# Mutating a nanobody against a bacterial molybdenum cofactor carrier

The target, a bacterial molybdenum cofactor carrier: MRCKKPATPSGSAPRPAPRCPTPRNLLPRSDVSLETIVSGGQTGVDRAALDVALALGLEAGGFCPRGRRAEDGRIPARYPLRETAARAYAERTRRNVHAADATIVLTQQAPTNGTALTLRTARAAGVPFRHVCLPATEDAVTATRRWLVQEEVRTLNVAGPRASEEPGVYDAAQAFLERVLKESGC

The starting nanobody, numbered sequentially along its chain: EVQLVESGGGVVQPGGSLRLSCAASGFTLSSNKNYWYRQAAGIERELIASINSSGYTKYVDSVKGRFTISRDNSENTMYLQMNSLRAEDTGLYYCASRIRGPGRFGPRYLYWGQGTLVTVSS

This is the structural model for those sequences.
């Protein structure tokens, strides 16, 4: 798919104008009907997902451990999470898989610990799931949007490693989710 | 009461065909995600096909091109057409539906049928 070539220099639009699709600067707004993001509230991917949801005006939710536990202490009250009966992370991880229409896992490295549990739980439950390696290619972003439409996802569970397991993963997950969900001018 | 009832299993020679049926009651198939699983002896139950509320279908590689999932909304029944059957397709076949509990965060659990046996033998 080609964009119109930008006119030469005077007042030329910045990149990525040549990569902007036509015939109408093809914005994927109507293709994604996501209403709610859920996560466990942990640092890293979980927290990035909730922050993106709140910033975009989506509903945020999900389950967290009793005591609102995370590696950085008590999960802030602004995140509208419901506590499970257990202090262990595993129960809330399983509950979040079951509370959503689909699960996406975001990692920079191979899944371990709670992230691996999320994948096993989704597979066993027959929940549509997708694993994305970060930083994501443009093709992976496009494929994720298409997946959200095809699976009719209104509530998405987002999982991945905590910040201590993968430094920089919060920023990488935030950037990916914004690319997938945010309306862009081009 | 949620109920799923499979039928159509039987004995068939390699290369043959069978059509399995899954009749649903107590809920509407077309409003939910629906699945066929199979379980061979000594192996964990595996997902083989799915159909969503919009009719979009997915298959595992081992059955692509041979099996077709479909749904008749007026009969609240889904089907699995199995063609070009092989010995390794032998097993117990289950239908399942992922049904949402009430509310935004109501749990989505799988409900299962009893299974129908398919035997592919030479």
């Amino acid at each position: 798919m080609r964009c119109k070539k930008p006119a030469t220099p005077s007042g030329s639009a910045p990149r990525p104008a040549p990569r902007c699709p036509t015939p109408r600067n093809l914005l994927p707004r109507s293709d994604v009907s996501l209403e709610t993001i859920v996560s466990g509230g942990q640092t890293g991917v979980d927290r990035a997902a909730l922050d993106v949801a709140l910033a975009l005006g989506l509903e945020a939710g999900g389950f967290c451990p009793r005591g609102r536990r995370a590696e950085d202490g008590r999960i802030p009250a602004r995140y509208p999470l419901r506590e499970t009966a257990a202090r262990a992370y595993a129960e809330r991880t399983r509950r979040n898989v079951h509370a959503a229409d689909a699960t996406i896992v975001l990692t920079q490295q191979a899944p371990t610990n709670g992230t691996a549990l999320t994948l096993r739980t989704a597979r066993a439950a027959g929940v549509p799931f997708r694993h994305v390696c970060l930083p994501a290619t443009e093709d992976a972003v496009t494929a994720t949007r298409r997946w959200l439409v095809q699976e009719e996802v209104r509530t998405l569970n987002v999982a991945g490693p905590r910040a201590s397991e993968e430094p920089g993963v919060y920023d990488a997950a935030q950037a990916f989710l914004e690319r997938v969900l945010k309306e862009s001018g081009c | 009461e949620v109920q799923l009832v499979e039928s159509g299993g039987g004995v068939v020679q390699p290369g043959g065909s069978l059509r399995l049926s899954c009749a649903a009651s107590g809920f509407t198939l077309s409003s939910n995600k629906n699945y066929w699983y199979r379980q061979a002896a000594g192996i964990e139950r595996e997902l083989i096909a799915s159909i969503n509320s919009s009719g979009y279908t997915k298959y595992v590689d081992s059955v692509k091109g041979r099996f077709t999932i479909s749904r008749d909304n007026s009969e609240n029944t889904m089907y699995l057409q199995m063609n070009s059957l092989r010995a390794e397709d032998t097993g117990l076949y289950y239908c399942a539906s992922r049904i949402r509990g009430p509310g935004r965060f109501g749990p989505r659990y799988l409900y299962w049928g009893q299974g129908t046996l398919v035997t592919v033998s030479s």

Every structure and binding effect described here was predicted by computation, and none was measured.

## 1. Y56M and R100S

The first design changed the binder's Y to M at position 56 and R to S at position 100. It was predicted to bind more loosely than the baseline, the best design so far, and both mutations were dropped. In CDR2, Y56 had rested against target Q150 and hydrogen-bonded to it, while R100 in CDR3 had only grazed target D101. Methionine lacks tyrosine's ring and hydroxyl, but the variant had no reliable pose, and neither mutation was tested alone.

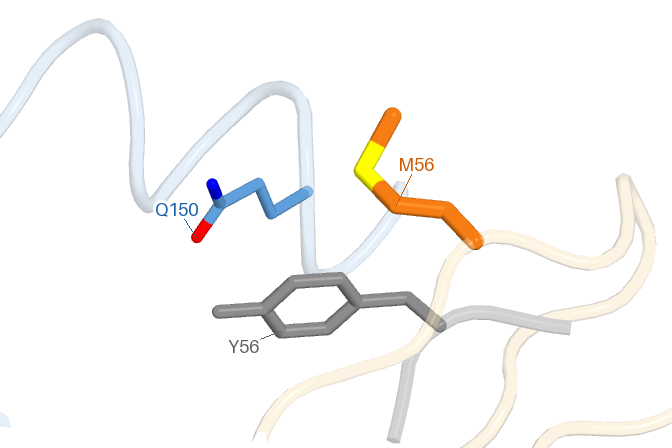
Y56M beside target Q150, with the old side chain gray, the new one orange and the target blue. The close-ups each come from a single predicted structure, whose polar contacts are dashed; a bond that most other predictions lack is treated as absent in the text.

## 2. K33F

Mutating K to F at position 33, in CDR1, made the modelled binder less sticky toward the target, so lysine stayed. K33 had hydrogen-bonded to the backbone of target D101 and E151. Phenylalanine could not be placed with confidence, but its side chain donates no hydrogen bonds, a plausible reason for the loss.

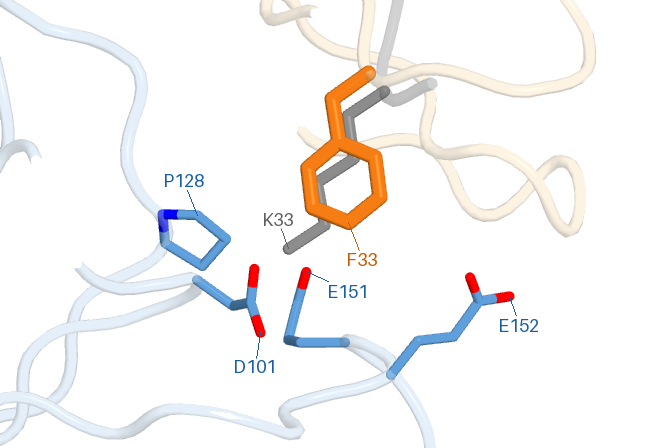
K33F with target D101, P128, E151 and E152.

## 3. Y35M and R98K

With Y to M at position 35 and R to K at position 98, predicted binding fell, and the pair was discarded. Y35 in CDR1 had hydrogen-bonded to the backbone of target G126. R98 in CDR3 had done likewise at target A100 while lying against V127. Either backbone bond may have suffered, though the new arrangement was uncertain.

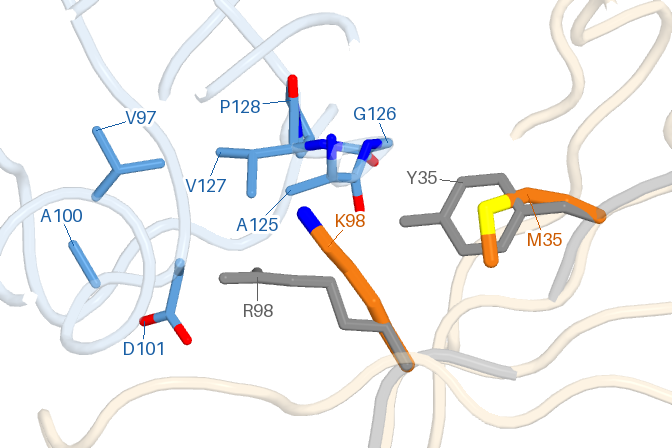
Y35M and R98K laid onto the earlier pose, near target A100, G126 and V127.

## 4. R104L

After R to L at position 104, in CDR3, the binder was expected to hold more loosely, and arginine was retained. R104 had leaned on target E59 and formed a salt bridge with it. No dependable pose emerged, but neutral leucine could not have preserved that charge pairing.

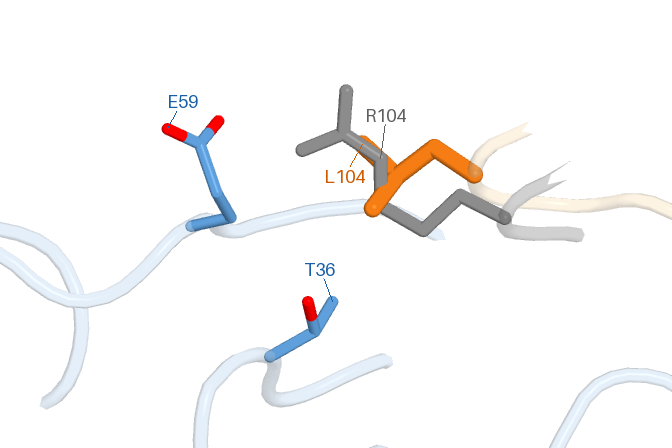
R104L with target T36 and E59.

## 5. F105R

The mutation F to R at position 105 gave a binder predicted to be looser than the baseline and was set aside. This CDR3 ring had nestled against target T36, V38 and A99. A charged group probably suited that largely nonpolar patch poorly, although the arginine's placement remained unresolved.

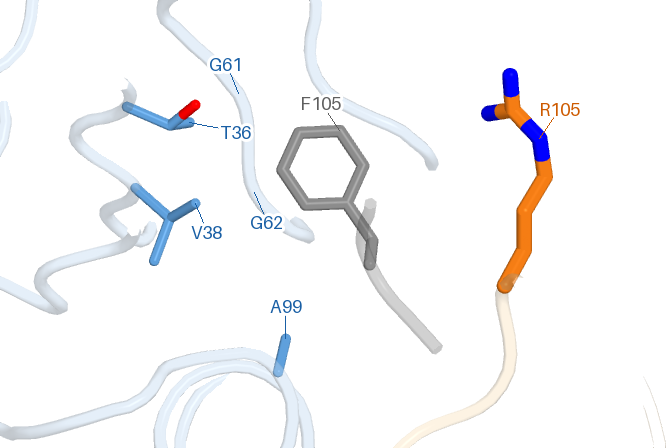
F105R laid onto the earlier pose, near target T36, V38 and A99.

## 6. R108F

Changing R to F at position 108, in CDR3, weakened the binder's computed grip, and the baseline stood. R108 had hydrogen-bonded through its backbone to target H98. It had also bonded to the target's A99 backbone, packed against A99 and A100, and formed a salt bridge with D101. The variant could not be positioned reliably, so the lost charge was only a possible cause.

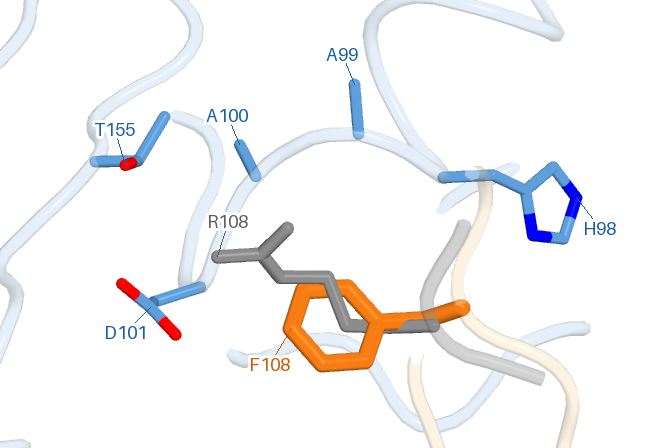
R108F with target H98, A99, A100 and D101.

## 7. R108H

With R to H at position 108, predicted binding again dropped, and R108 remained. Histidine is polar, but it is shorter than arginine and mostly neutral. Its contacts were uncertain, yet both replacements suggested that this baseline benefited from a long, positive side chain reaching target D101.

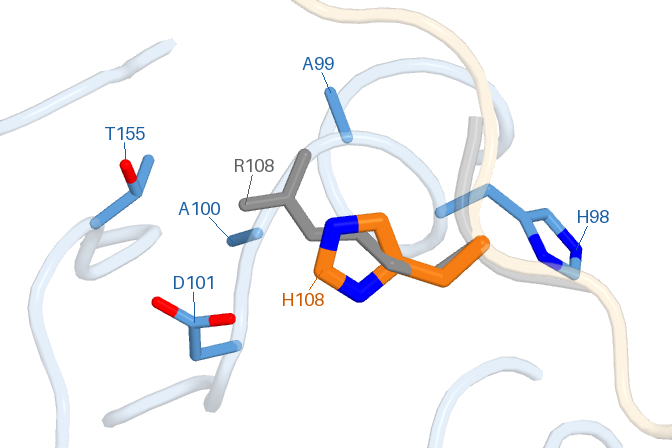
R108H with target H98, A99, A100 and D101.

## 8. Y109H

After Y to H at position 109, the modelled binder held more loosely, so tyrosine was kept. In CDR3, Y109 had lain against target H98. The smaller ring may have covered that residue less well, though there was no trustworthy pose to confirm it.

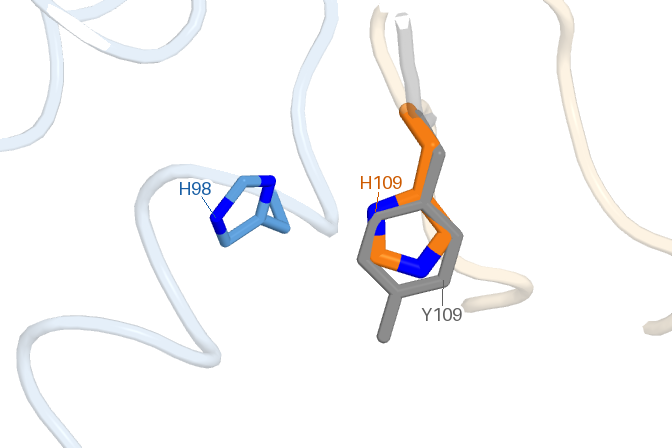
Y109H beside target H98.

## 9. S54K and P107N

Combining S to K at position 54 with P to N at position 107 produced a binder predicted to be weaker than the baseline, and neither mutation was kept. S54 in CDR2 had hydrogen-bonded to target E152 through both backbone and side chain, whereas P107 in CDR3 had merely brushed target H98. Without a settled pose, losing the hydroxyl and loosening the loop were both possible explanations.

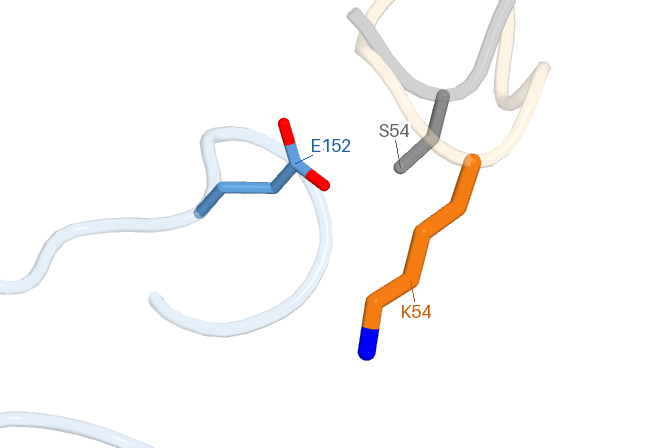
S54K beside target E152.

## 10. S54H and R104N

Together, S to H at position 54 and R to N at position 104 reduced the binder's predicted stickiness and were dropped. They removed the hydroxyl that had bonded to target E152 and the charge that had paired with target E59. The new contacts were unclear, as was each mutation's share of the loss.

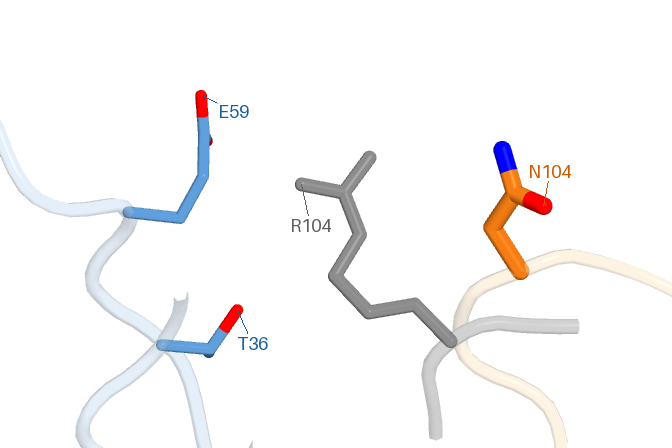
R104N with target T36 and E59.

## 11. K33R

With K to R at position 33, predicted binding rose, and this design became the baseline. Arginine kept the hydrogen bond to the backbone of target E151 and gave up the one to D101. It added a salt bridge with E151 and packing against target P128. Unlike phenylalanine, it preserved charge and hydrogen-bond donors, and its longer, broader tip apparently put them to better use.

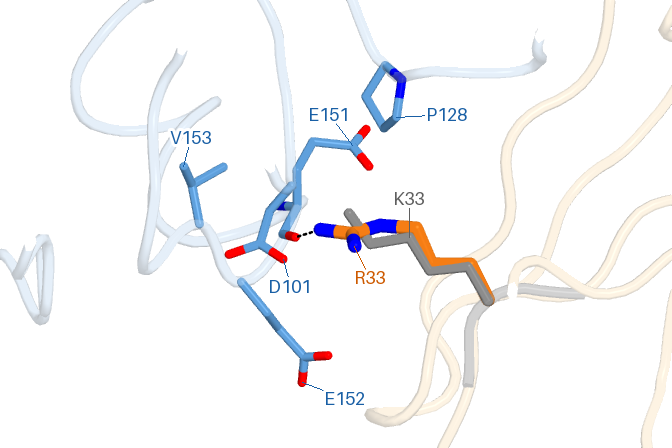
K33R with target D101, P128 and E151.

## 12. R108F

After R to F at position 108, now alongside R33, the binder was predicted to attach more loosely, and the mutation was discarded. The ring lay against target A99, A100 and D101 but made neither the old hydrogen bonds nor the salt bridge. Binder Y56 gained contact with target E151, while binder Y109 and L110 lost their packing against target H98 and A125. The new packing seemed a poor exchange for the polar network.

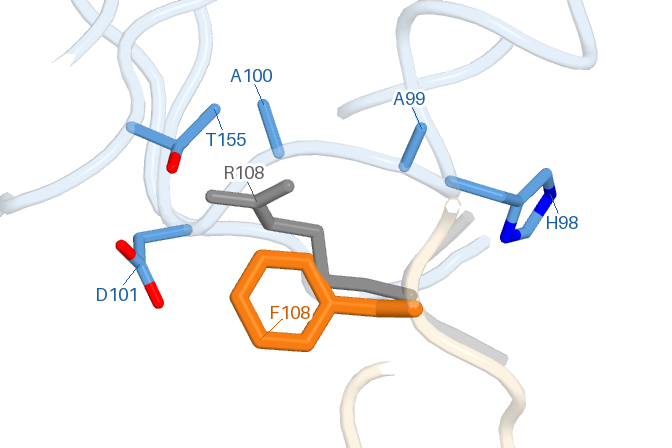
R108F near target H98, A99, A100 and D101, with the old binder laid onto the new pose.

## 13. S54I and P107A

Pairing S to I at position 54 with P to A at position 107 gave a binder computed to be far looser than the baseline, and both were abandoned. No credible pose was found. Like the earlier replacements of S54, isoleucine removed the hydroxyl facing target E152, but each had come with a second mutation, so serine's importance remained an inference.

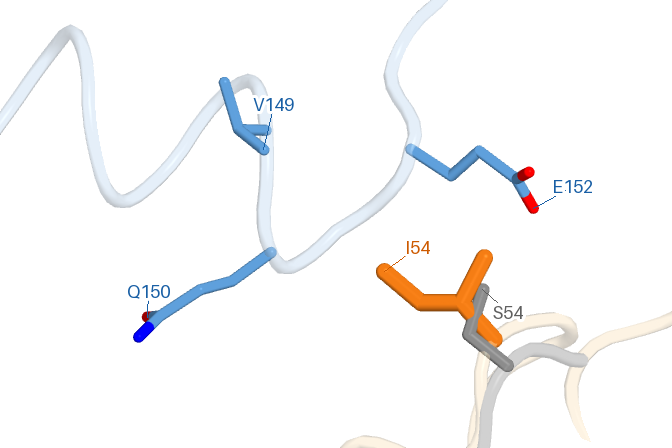
S54I with target V149, Q150 and E152.

## 14. P107E

Mutating P to E at position 107 made the modelled binder far stickier, and the mutation was carried forward. Where proline had scarcely reached target H98, glutamate packed against target F63, R95, H98 and A99 and formed a salt bridge with R95.

Other contacts shifted too. Binder R98 gained a hydrogen bond to the backbone of target H98, and binder F105 left target T36 for F63 and R82. The salt bridge from binder R104 to target E59 disappeared, as did the backbone bond from binder S54 to target E152. The new charge pair and broader packing apparently outweighed these losses.

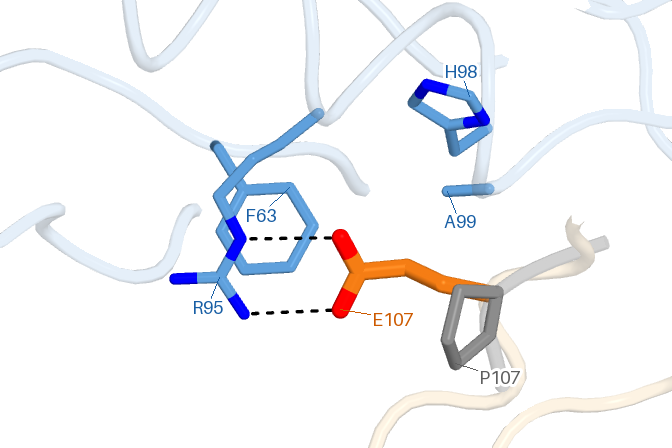
P107E with target F63, R95, H98 and A99.

## 15. E107H

With E to H at position 107, predicted binding fell steeply, so glutamate stayed. Histidine touched only target H98, and the bridge to target R95 vanished. Binder F105 slid from target F63 and R82 back to T36 and V38, while binder R108 traded a hydrogen bond with target H98 for one with A99. This reversal suggested that the acidic side chain helped position the surrounding loop.

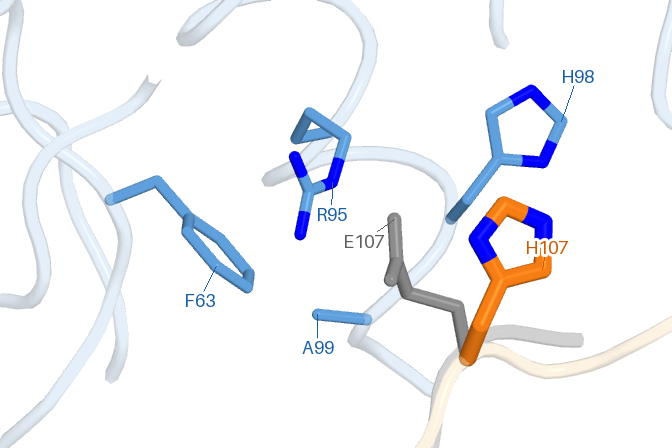
E107H with target F63, R95, H98 and A99.

## 16. L110W

After L to W at position 110, in CDR3, the binder was expected to hold far more loosely, and leucine was retained. L110 had sat against target A125. Tryptophan may have been too bulky there, although no reliable structure was available to show a clash.

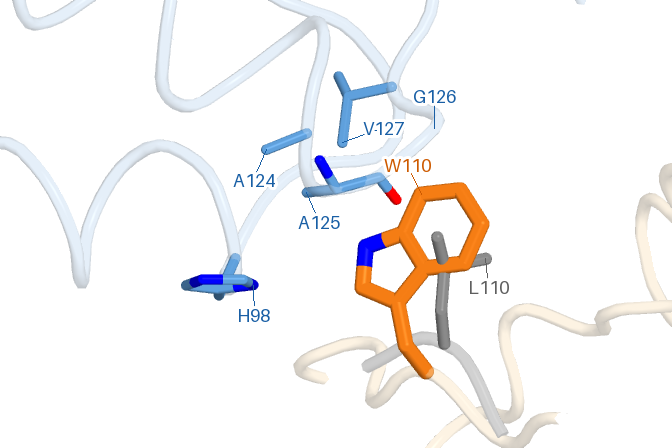
L110W laid onto the earlier pose, near target A124, A125 and G126.

## 17. Y56H

The mutation Y to H at position 56 yielded a binder predicted to be looser than the baseline and was not kept. Tyrosine had offered target Q150 both a hydrogen bond and a packing surface, whereas histidine made only glancing contact. The shorter side chain probably lacked the reach for either role.

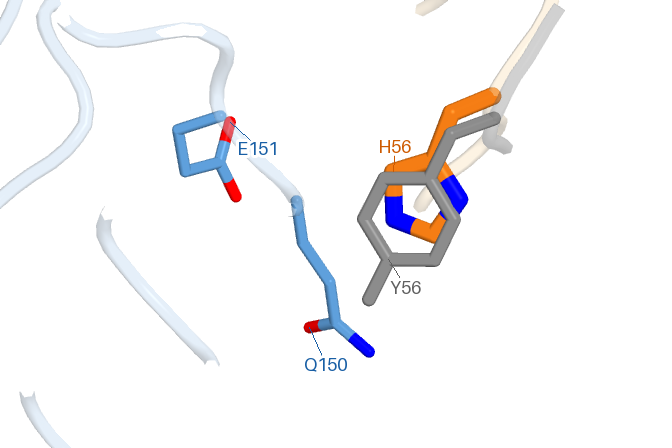
Y56H with target Q150 and E151.

## 18. N52T and S53P

Changing N to T at position 52 and S to P at position 53, both in CDR2, strengthened the binder's predicted hold, and both were kept. N52 had hydrogen-bonded to the backbone of target Q150; T52 instead bonded to and packed against target E152. P53 gave up serine's bond to E152 and hardly touched it, but binder S54 recovered its backbone bond to that residue. Proline may have steadied the turn, though neither mutation could be credited alone.

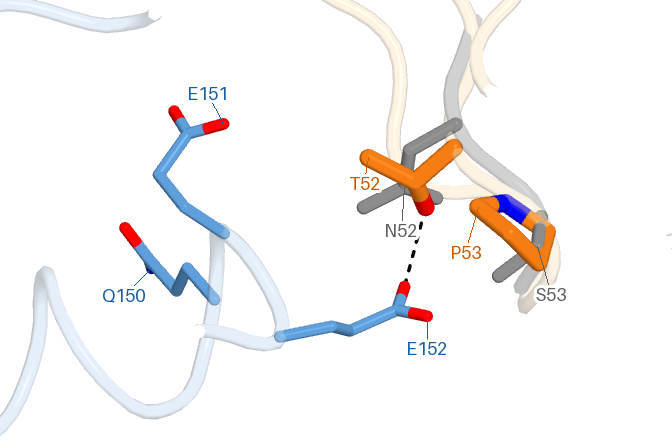
N52T and S53P with target Q150, E151 and E152.

## The resulting design and the target's preferences

The best design carried K33R, N52T, S53P and P107E, and was predicted to bind far more tightly than the starting nanobody.

Its sequence: EVQLVESGGGVVQPGGSLRLSCAASGFTLSSNRNYWYRQAAGIERELIASITPSGYTKYVDSVKGRFTISRDNSENTMYLQMNSLRAEDTGLYYCASRIRGPGRFGERYLYWGQGTLVTVSS

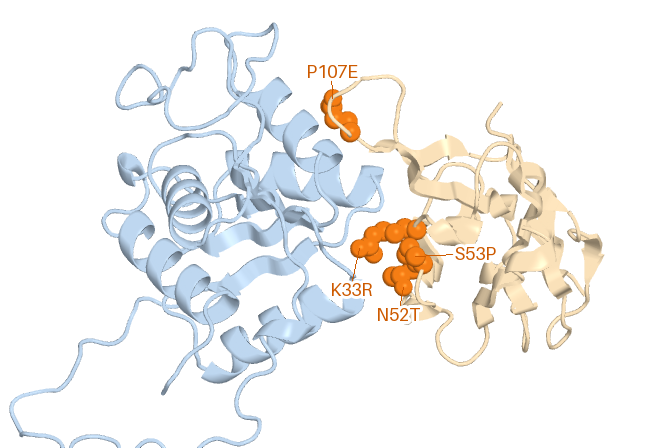
The whole final complex, with the target pale blue, the binder pale orange and the mutated side chains as orange spheres.

The predictions favored complementary charges: glutamate at binder position 107 facing target R95, and arginine at 33 facing target E151, which also paired with the unmutated binder K58. In CDR2 they favored small hydroxyl side chains at 52 and 54, flanking a proline and bonding to target E152, with tyrosine at 56 reaching target Q150. Binder Y35 and R98 held the target's backbone, though they were tested only together.

Packing was best served by phenylalanine at binder position 105, tyrosine at 109 and leucine at 110. Arginine was preferred at 104 and 108, but those tests preceded E107. In the final model neither kept its salt bridge, and R104 lay near the like charge of target R82.

The predictions argued against removing hydrogen-bond donors at binder position 33, losing the negative charge at 107, shrinking the rings at 56 and 109, placing a positive charge at 105 or adding bulk at 110.